# A nanobody against a CENP-V/GFA domain-containing protein

The target was a CENP-V/GFA domain-containing protein from Pseudomonadota: MSKIYTGGCLCGSIRFTATNPNNSHTCSCDICRKHTGAPTVVWIEFNAGNVEWTGKSGKPTTWRSSDTSSRAFCQQCGSSVGAIDDAPVIALLVGGFDDPNDADLAPEFHSFTDMQPTWWQKEVN

The starting nanobody, numbered sequentially along its chain, was: DVQLVESGGGLVQAGGSLRLSCAASGFTFSRHNMYWGRQAPGKGREWVSFIGHNGKLKAYASSVKGRFTISRDNAKNTLYLQMNNLKPEDTALYYCAKGPEYGSLKIDSWGQGTQVTVSS

Predicted complex (target, then binder):
Amino acid sequence: MSKIYTGGCLCGSIRFTATNPNNSHTCSCDICRKHTGAPTVVWIEFNAGNVEWTGKSGKPTTWRSSDTSSRAFCQQCGSSVGAIDDAPVIALLVGGFDDPNDADLAPEFHSFTDMQPTWWQKEVN
Amino acid sequence: DVQLVESGGGLVQAGGSLRLSCAASGFTFSRHNMYWGRQAPGKGREWVSFIGHNGKLKAYASSVKGRFTISRDNAKNTLYLQMNNLKPEDTALYYCAKGPEYGSLKIDSWGQGTQVTVSS
Repeated sequence: MSKIYTGGCLCGSIRFTATNPNNSHTCSCDICRKHTGAPTVVWIEFNAGNVEWTGKSGKPTTWRSSDTSSRAFCQQCGSSVGAIDDAPVIALLVGGFDDPNDADLAPEFHSFTDMQPTWWQKEVN
Repeated sequence: DVQLVESGGGLVQAGGSLRLSCAASGFTFSRHNMYWGRQAPGKGREWVSFIGHNGKLKAYASSVKGRFTISRDNAKNTLYLQMNNLKPEDTALYYCAKGPEYGSLKIDSWGQGTQVTVSS
């Protein structure tokens, strides 16, 4: 039986369960930075059929961010939750997981590193 | 230059099989998620299948699940779609597409497509 991951928004109106995480990676593109307010974020991808929205508000509110994908957020508290691709893939932000420490959630790759703030990786002591 | 070149389409009887190929060049193929899509006459573009850059995550539209199999050969820079038990409603222009390097949630290049026609 696959491990079940859980998470949601800050206020609890949006909740999810998810199984079989894949392709954990960072993204520093401008859409991701502006959507979340973070200089980089970690996405975990799932087959859309492996994600269930279990909170009282059901599915998150979406905003169309590109020709192929929508950004998902909680309308009540504003939390960024994920992104829903026109392909059958849902990406969830690692920060929304109840327990982010599982090794399968750790990013294996970096995307759009050329758009990271130049001070991000190595300059904090 | 990024190039995505589909081949393997054609005319086939219902119940038959075809294998589509997408030859990729101009980028590091093994770092990019890949997609198959299709467009039937008079209809919008439909995603058919997805495969992650390492081949582990695969996904299919409900209309093709159990009949189509996506795969990739990162050594040959080639994406495949094995289509079995074809039906007339599978008739469409089939095209491959790529995402950005290690990224998701965006398609940044499309192939020109290969025609699949399934006769009843």

Every structure and outcome here was predicted by computer, and none was tested at the bench.

## The binder's aromatic side chains

Our first candidate was Tyr35→Phe, in the binder's CDR1, where the tyrosine only grazed the target's Asp85 and Ala87. In this variant, predicted recognition of the target was poorer, and the starting design remained the running best. No reliable pose emerged, so the contacts offered no explanation, although all that had been removed was a hydroxyl.

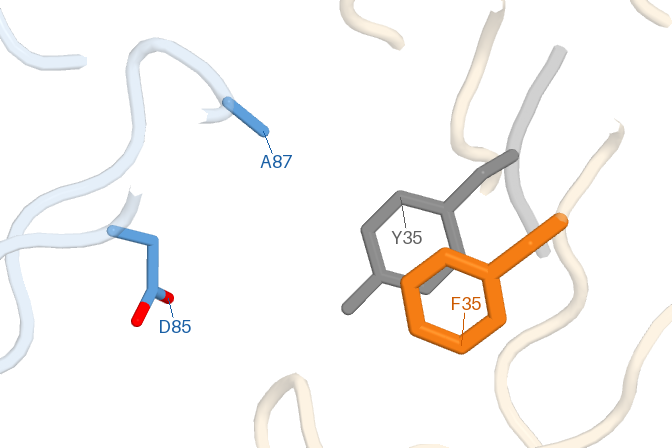
Tyr35→Phe, with the old side chain in gray, the new one in orange, and the target's Asp85 and Ala87 in blue. These views use one predicted model apiece and draw its polar contacts as dashes; only those that persist from model to model count as bonds in the text.

Next came Tyr102→His, in CDR3, where the tyrosine lay against the target's Phe109. This variant lost predicted affinity and was set aside. It could not be placed on the target with confidence. Histidine's ring is smaller and more polar, and it probably made a poorer partner for a phenylalanine.

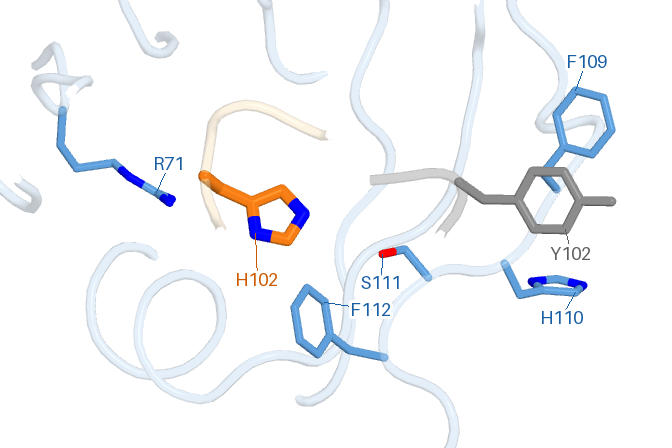
Tyr102→His, overlaid on the earlier pose, with the target's Phe109, His110, Ser111 and Phe112.

Over in CDR2, His53→Trp replaced a residue that hydrogen-bonded to the target's Asn23 and also touched its Phe109. Edited this way, the binder was expected to bind far more strongly, and it became the running best. The tryptophan rested against the target's Asn23, His25 and Phe109. The binder's Asn33 took up hydrogen bonding to Asn23 and its Leu57 reached the target's Glu45, while its Glu101 lost a backbone hydrogen bond to the target's Ser111. The broad indole likely covered this patch more fully than histidine could.

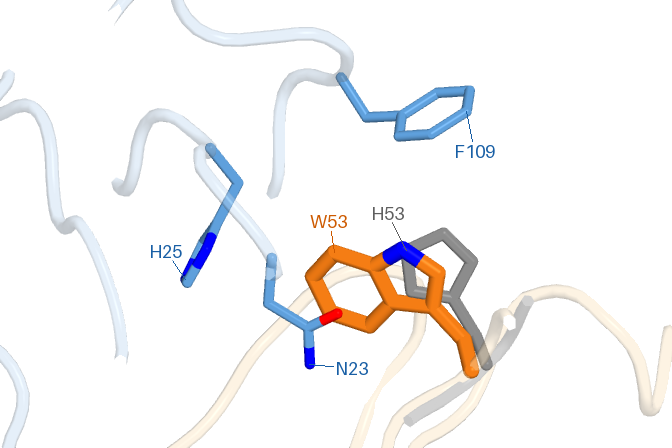
His53→Trp beside the target's Asn23, His25 and Phe109.

## CDR3 and the target's strands

With Trp53 in place, the next mutation was Leu105→Ser. This CDR3 leucine sat against the target's Trp43, Ser69, Ala83 and Ala91, with backbone hydrogen bonds to its Ser66 and Ser69. Placed in the running best, the mutation shifted predicted binding unfavorably, so leucine stayed. The serine hydrogen-bonded to the target's Asp85, and the binder's Ser104 settled against the target's Glu45. However, the binder's Phe50 and Leu57 lost touch with the target's Ala87 and Val89, respectively. In this setting, the polar contact apparently did not repay the lost packing.

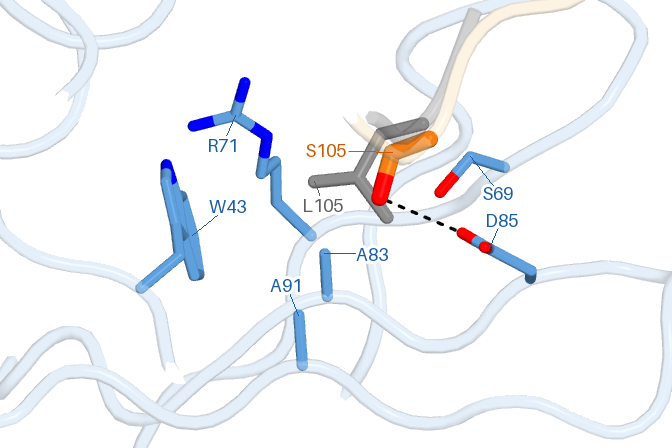
Leu105→Ser among the target's Trp43, Ser69, Ala83, Asp85 and Ala91.

Tyr102→Gln brought us back to the CDR3 ring beside the target's Phe109. After this mutation, computed affinity was far lower, and tyrosine was retained. There was no trustworthy pose to inspect, but a flexible, polar amide was plausibly a poor substitute for a flat aromatic face.

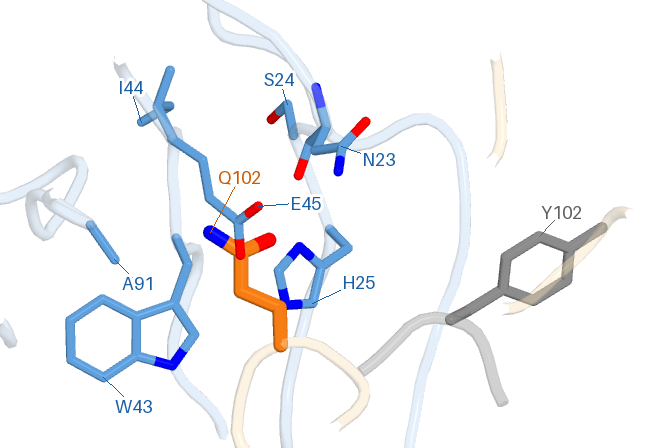
Tyr102→Gln, overlaid on the earlier pose, with the target's Asn23, His25, Trp43 and Glu45.

Tyr102→Thr put a short, branched side chain in place of that same partner of the target's Phe109. Introduced into this binder, it was a large setback for predicted binding and was dropped. The pose was again uncertain. Like histidine and glutamine, threonine may have offered too little nonpolar surface to stand in for the tyrosine ring.

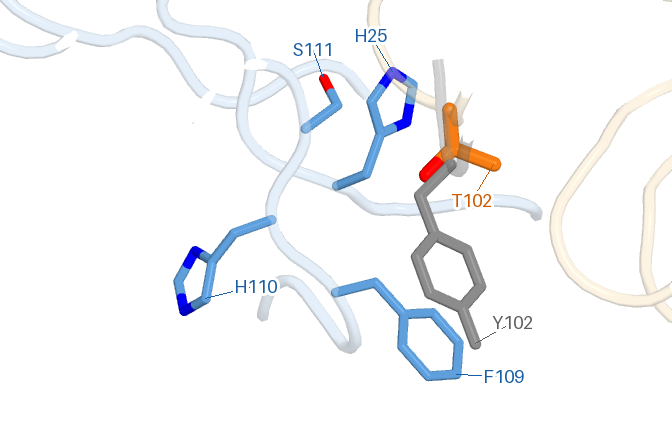
Tyr102→Thr, overlaid on the earlier pose, with the target's His25, Phe109, His110 and Ser111.

Farther along CDR3, Ile107→Val trimmed one carbon from a side chain that leaned on Thr68, in a loop of the target. In this variant, modelled recognition was better, and Val107 joined Trp53 in the running best. The valine still touched Thr68, so the contacts did not explain the gain. Perhaps the smaller group fitted more comfortably while remaining hydrophobic.

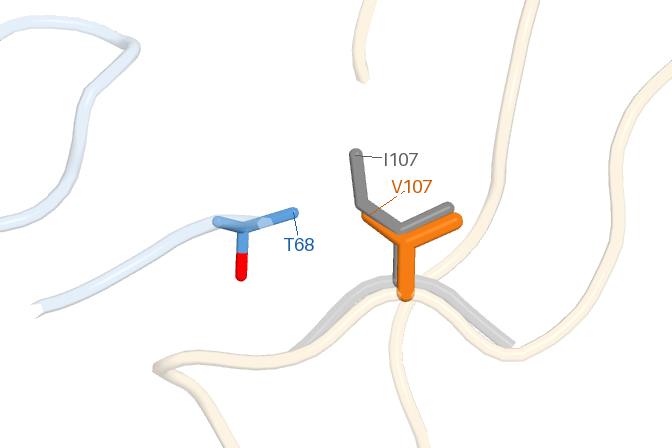
Ile107→Val next to the target's Thr68.

Then came Ser104→Tyr, at a CDR3 serine that hydrogen-bonded to His25 and Glu45 on the target's strands. The variant lost a great deal of predicted affinity and went no further. The tyrosine lay against the target's Ala83 and Ala91 instead, and the binder's Glu101 regained its backbone bond to the target's Ser111. The long side chain seemed unable to put its hydroxyl where serine's had served those polar partners.

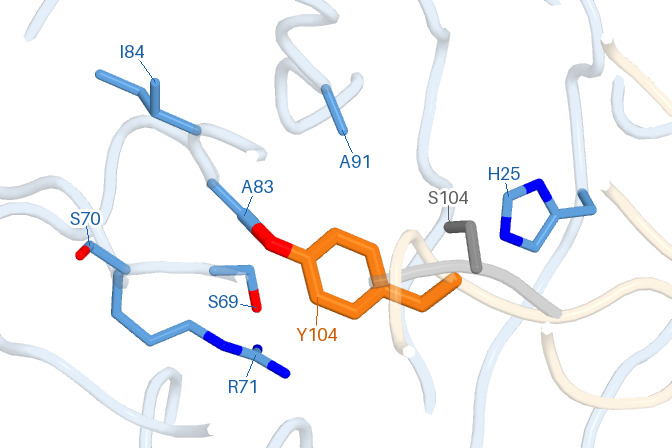
Ser104→Tyr with the target's His25, Ala83 and Ala91.

## Around the target's Asn23, Trp43 and Phe109

Trp53→His restored the starting residue in CDR2, now alongside Val107, removing the indole that covered the target's Asn23, His25 and Phe109. With this mutation, the binder was expected to bind less strongly, so tryptophan stayed. Histidine hydrogen-bonded to Asn23 and touched Phe109 but missed His25, and the binder's Asn33 lost its own bond to Asn23. In CDR3, Glu101 recovered its backbone bond to the target's Ser111, and Leu105 traded packing on the target's Ser69 for Ala91. Both directions of the swap thus suggested that the larger ring's coverage mattered.

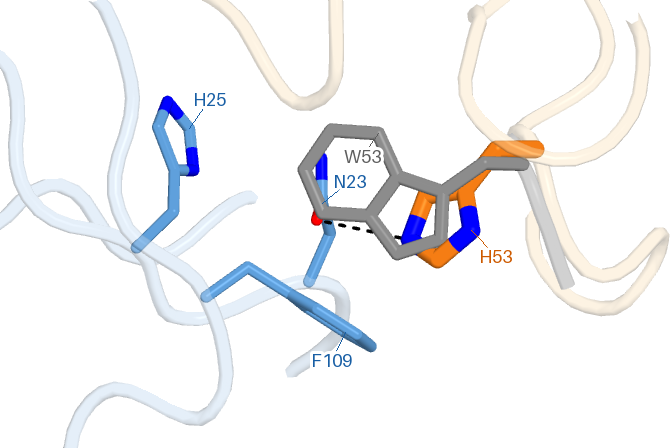
Trp53→His beside the target's Asn23, His25 and Phe109.

Leu105→Ser also came up in the Val107 background. Here the leucine contacted the target's Trp43, Ser69 and Ala83, with backbone hydrogen bonds to its Ser66, Thr68 and Ser69. Placed in the running best, the mutation shifted predicted binding favorably, and it was carried forward. The serine again bonded to the target's Asp85. This time the binder's Asn33 gained a hydrogen bond to the target's Glu45, while the binder's Ser104 exchanged its bond to Glu45 for packing and added a backbone bond to the target's His25.

So the same mutation had gone both ways, in binders that differed only at position 107. One reading was that valine let CDR3 settle into a polar network that made the leucine dispensable.

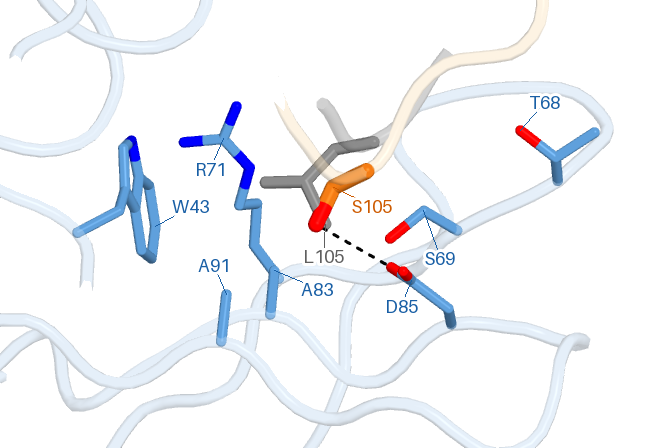
Leu105→Ser among the target's Trp43, Thr68, Ser69, Ala83 and Asp85.

On this new running best, Tyr102→His once more replaced the ring that met the target's Phe109. After the mutation, predicted affinity was far lower, and the candidate was discarded. No dependable pose was found. The changes elsewhere had apparently done nothing to relieve the need for tyrosine's larger ring.

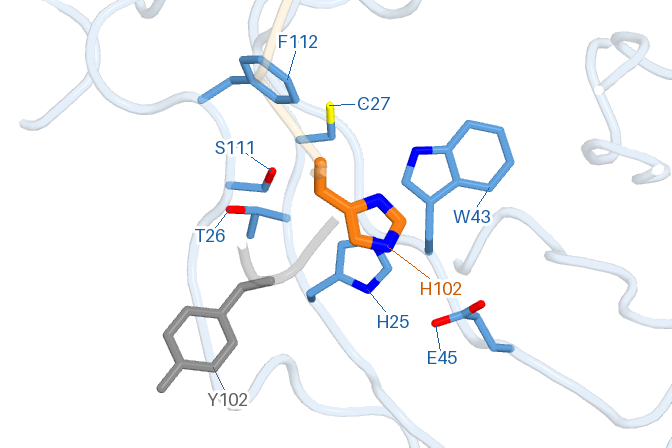
Tyr102→His, overlaid on the earlier pose, with the target's His25, Trp43, Glu45, Ser111 and Phe112.

## The target's His25, Glu45 and Asn47

Ser104→Ala removed the hydroxyl from a CDR3 residue that now bonded to the target's His25 through both side chain and backbone, and rested against its Glu45. Introduced into this binder, it was a major setback for modelled binding, and serine was kept. Alanine still touched Glu45, but the hydrogen bonding to His25 was gone. Being small did not seem to be enough; as with tyrosine, the likely cost was losing His25 as a partner.

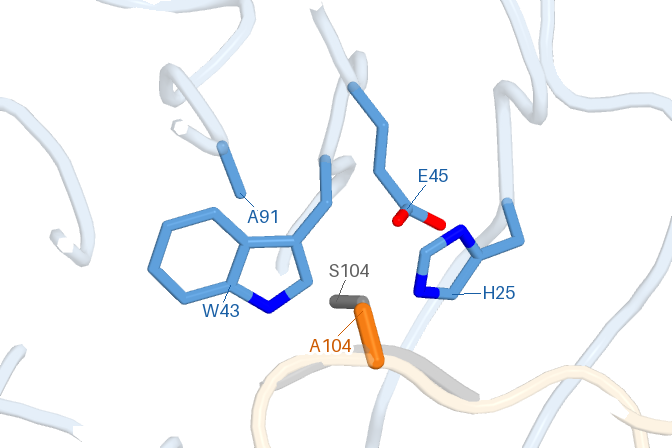
Ser104→Ala with the target's His25, Trp43, Glu45 and Ala91.

Back in CDR2, Lys58→Leu changed a residue that made a backbone hydrogen bond to the target's Asn47. In this variant, predicted recognition was essentially intact, and the running best kept its lysine. Leucine made the same bond, presumably because a main-chain contact depended little on the side chain attached.

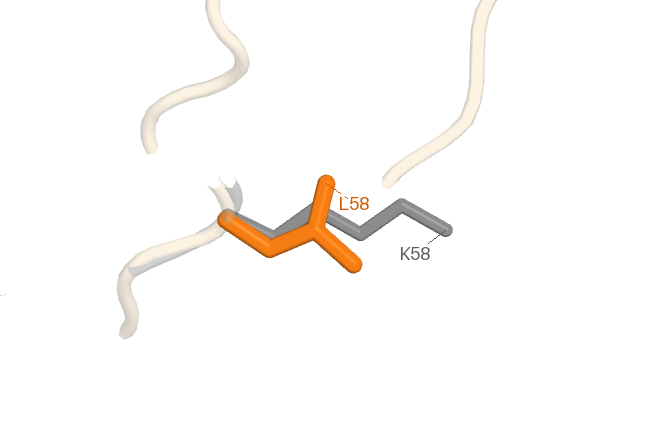
Lys58→Leu, with no target residue near enough to be drawn.

In CDR1, Asn33→His replaced the amide that bridged the target's Asn23 and Glu45 with hydrogen bonds. This variant lost much of its computed affinity and was left behind. Histidine pressed against both residues but bonded only to Glu45. The binder's Ser104 also lost its backbone bond to the target's His25, and the binder's Tyr35 and Leu57 parted from the target's Ala87 and Phe46, respectively. The bulkier ring may have crowded this spot enough to disturb all three binding loops.

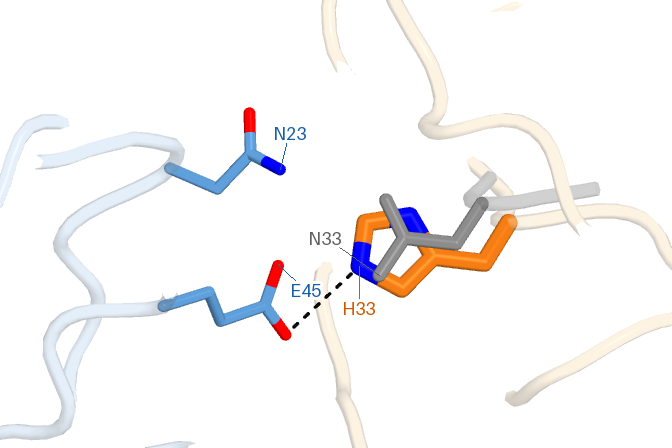
Asn33→His beside the target's Asn23 and Glu45.

## Along the CDR3 loop

Gly103→Pro altered a residue that only brushed the target's His25 and Ser111. With proline there, the binder was expected to bind far less strongly, so glycine stayed. The variant's placement was too uncertain to read contacts from. Glycine allows backbone angles that proline forbids, and the loop may have needed them to position the binder's neighboring Tyr102 and Ser104.

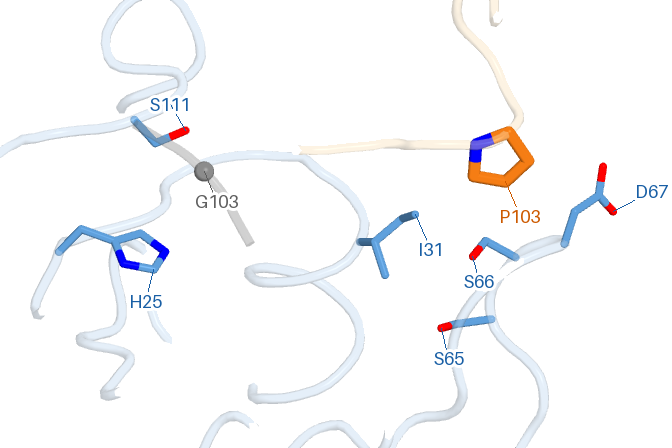
Gly103→Pro, overlaid on the earlier pose, with the target's His25, Ser66, Asp67 and Ser111.

Val107→Thr exchanged a methyl for a hydroxyl on the side chain touching the target's Thr68. Placed in the running best, it shifted predicted binding sharply for the worse and was not kept. The binder adopted a different pose, in which the threonine had no consistent contact with the target. Since the two side chains are nearly the same shape, the likely loss was the nonpolar character that valine and isoleucine shared.

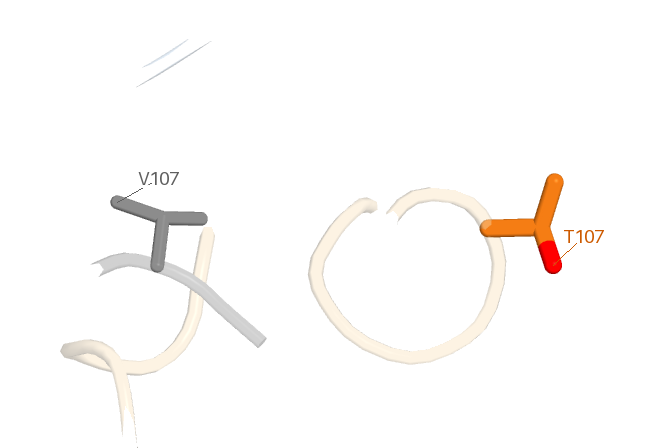
Val107→Thr, with the old binder overlaid on the new pose and no target residue near enough to be drawn.

Ser104→Tyr then returned, now next to the binder's Ser105, replacing the serine that bonded to the target's His25 and lay against its Glu45. After this mutation, computed affinity was far lower, and the running best was unchanged. The tyrosine touched the target's Glu45, Ala83, Asp85, Val89 and Ala91, and it hydrogen-bonded to Asp85 and to the backbones of Ala83 and Val89. Those contacts apparently could not make up for leaving His25, a loss common to every replacement of this serine.

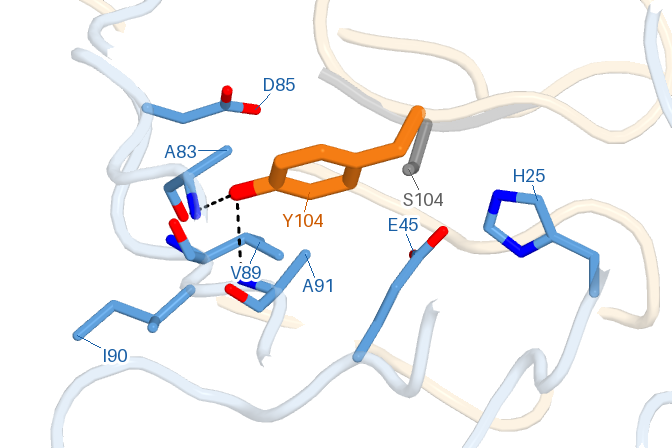
Ser104→Tyr among the target's His25, Glu45, Ala83, Asp85, Val89 and Ala91.

## The whole interface

The best design overall carried His53→Trp, Leu105→Ser and Ile107→Val. It ranked far above the start in predicted binding, and its interface was modelled with confidence.

Its sequence was: DVQLVESGGGLVQAGGSLRLSCAASGFTFSRHNMYWGRQAPGKGREWVSFIGWNGKLKAYASSVKGRFTISRDNAKNTLYLQMNNLKPEDTALYYCAKGPEYGSSKVDSWGQGTQVTVSS

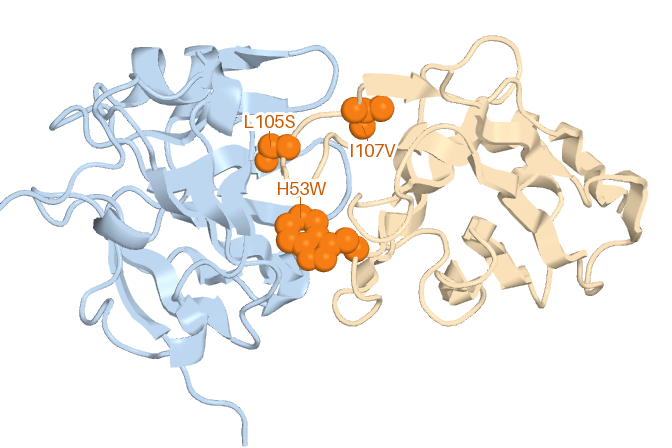
The final complex, with the target in pale blue, the binder in pale orange, and the side chains that differ from the start as orange spheres.

So what did this target want from a binder? The predictions favored large aromatic side chains around the target's Phe109: tyrosine at binder position 102, and tryptophan at 53, which also covered the target's Asn23 and His25. Nearby, they favored compact hydrogen-bonding residues, with the binder's Asn33 serving the target's Asn23 and Glu45, and the binder's Ser104 serving the target's His25. Binder position 107 did best with a small nonpolar valine against the target's Thr68. Serine at 105, bonded to the target's Asp85, was preferred to leucine only once that valine was present.

The binder's Trp47, Phe50, Leu57, Ala59 and Pro100 supplied further packing, and its Glu101 a backbone bond, but none of them was varied. Position 58 worked through its backbone and accepted either lysine or leucine.

The predictions argued against removing the hydroxyl of the binder's Tyr35, shrinking the aromatic residues at 53 or 102, and placing histidine at 33, proline at 103 or polar threonine at 107. At 104 they disfavored both alanine and tyrosine, preferring a small, well-placed hydroxyl even to a ring that touched much more of the target.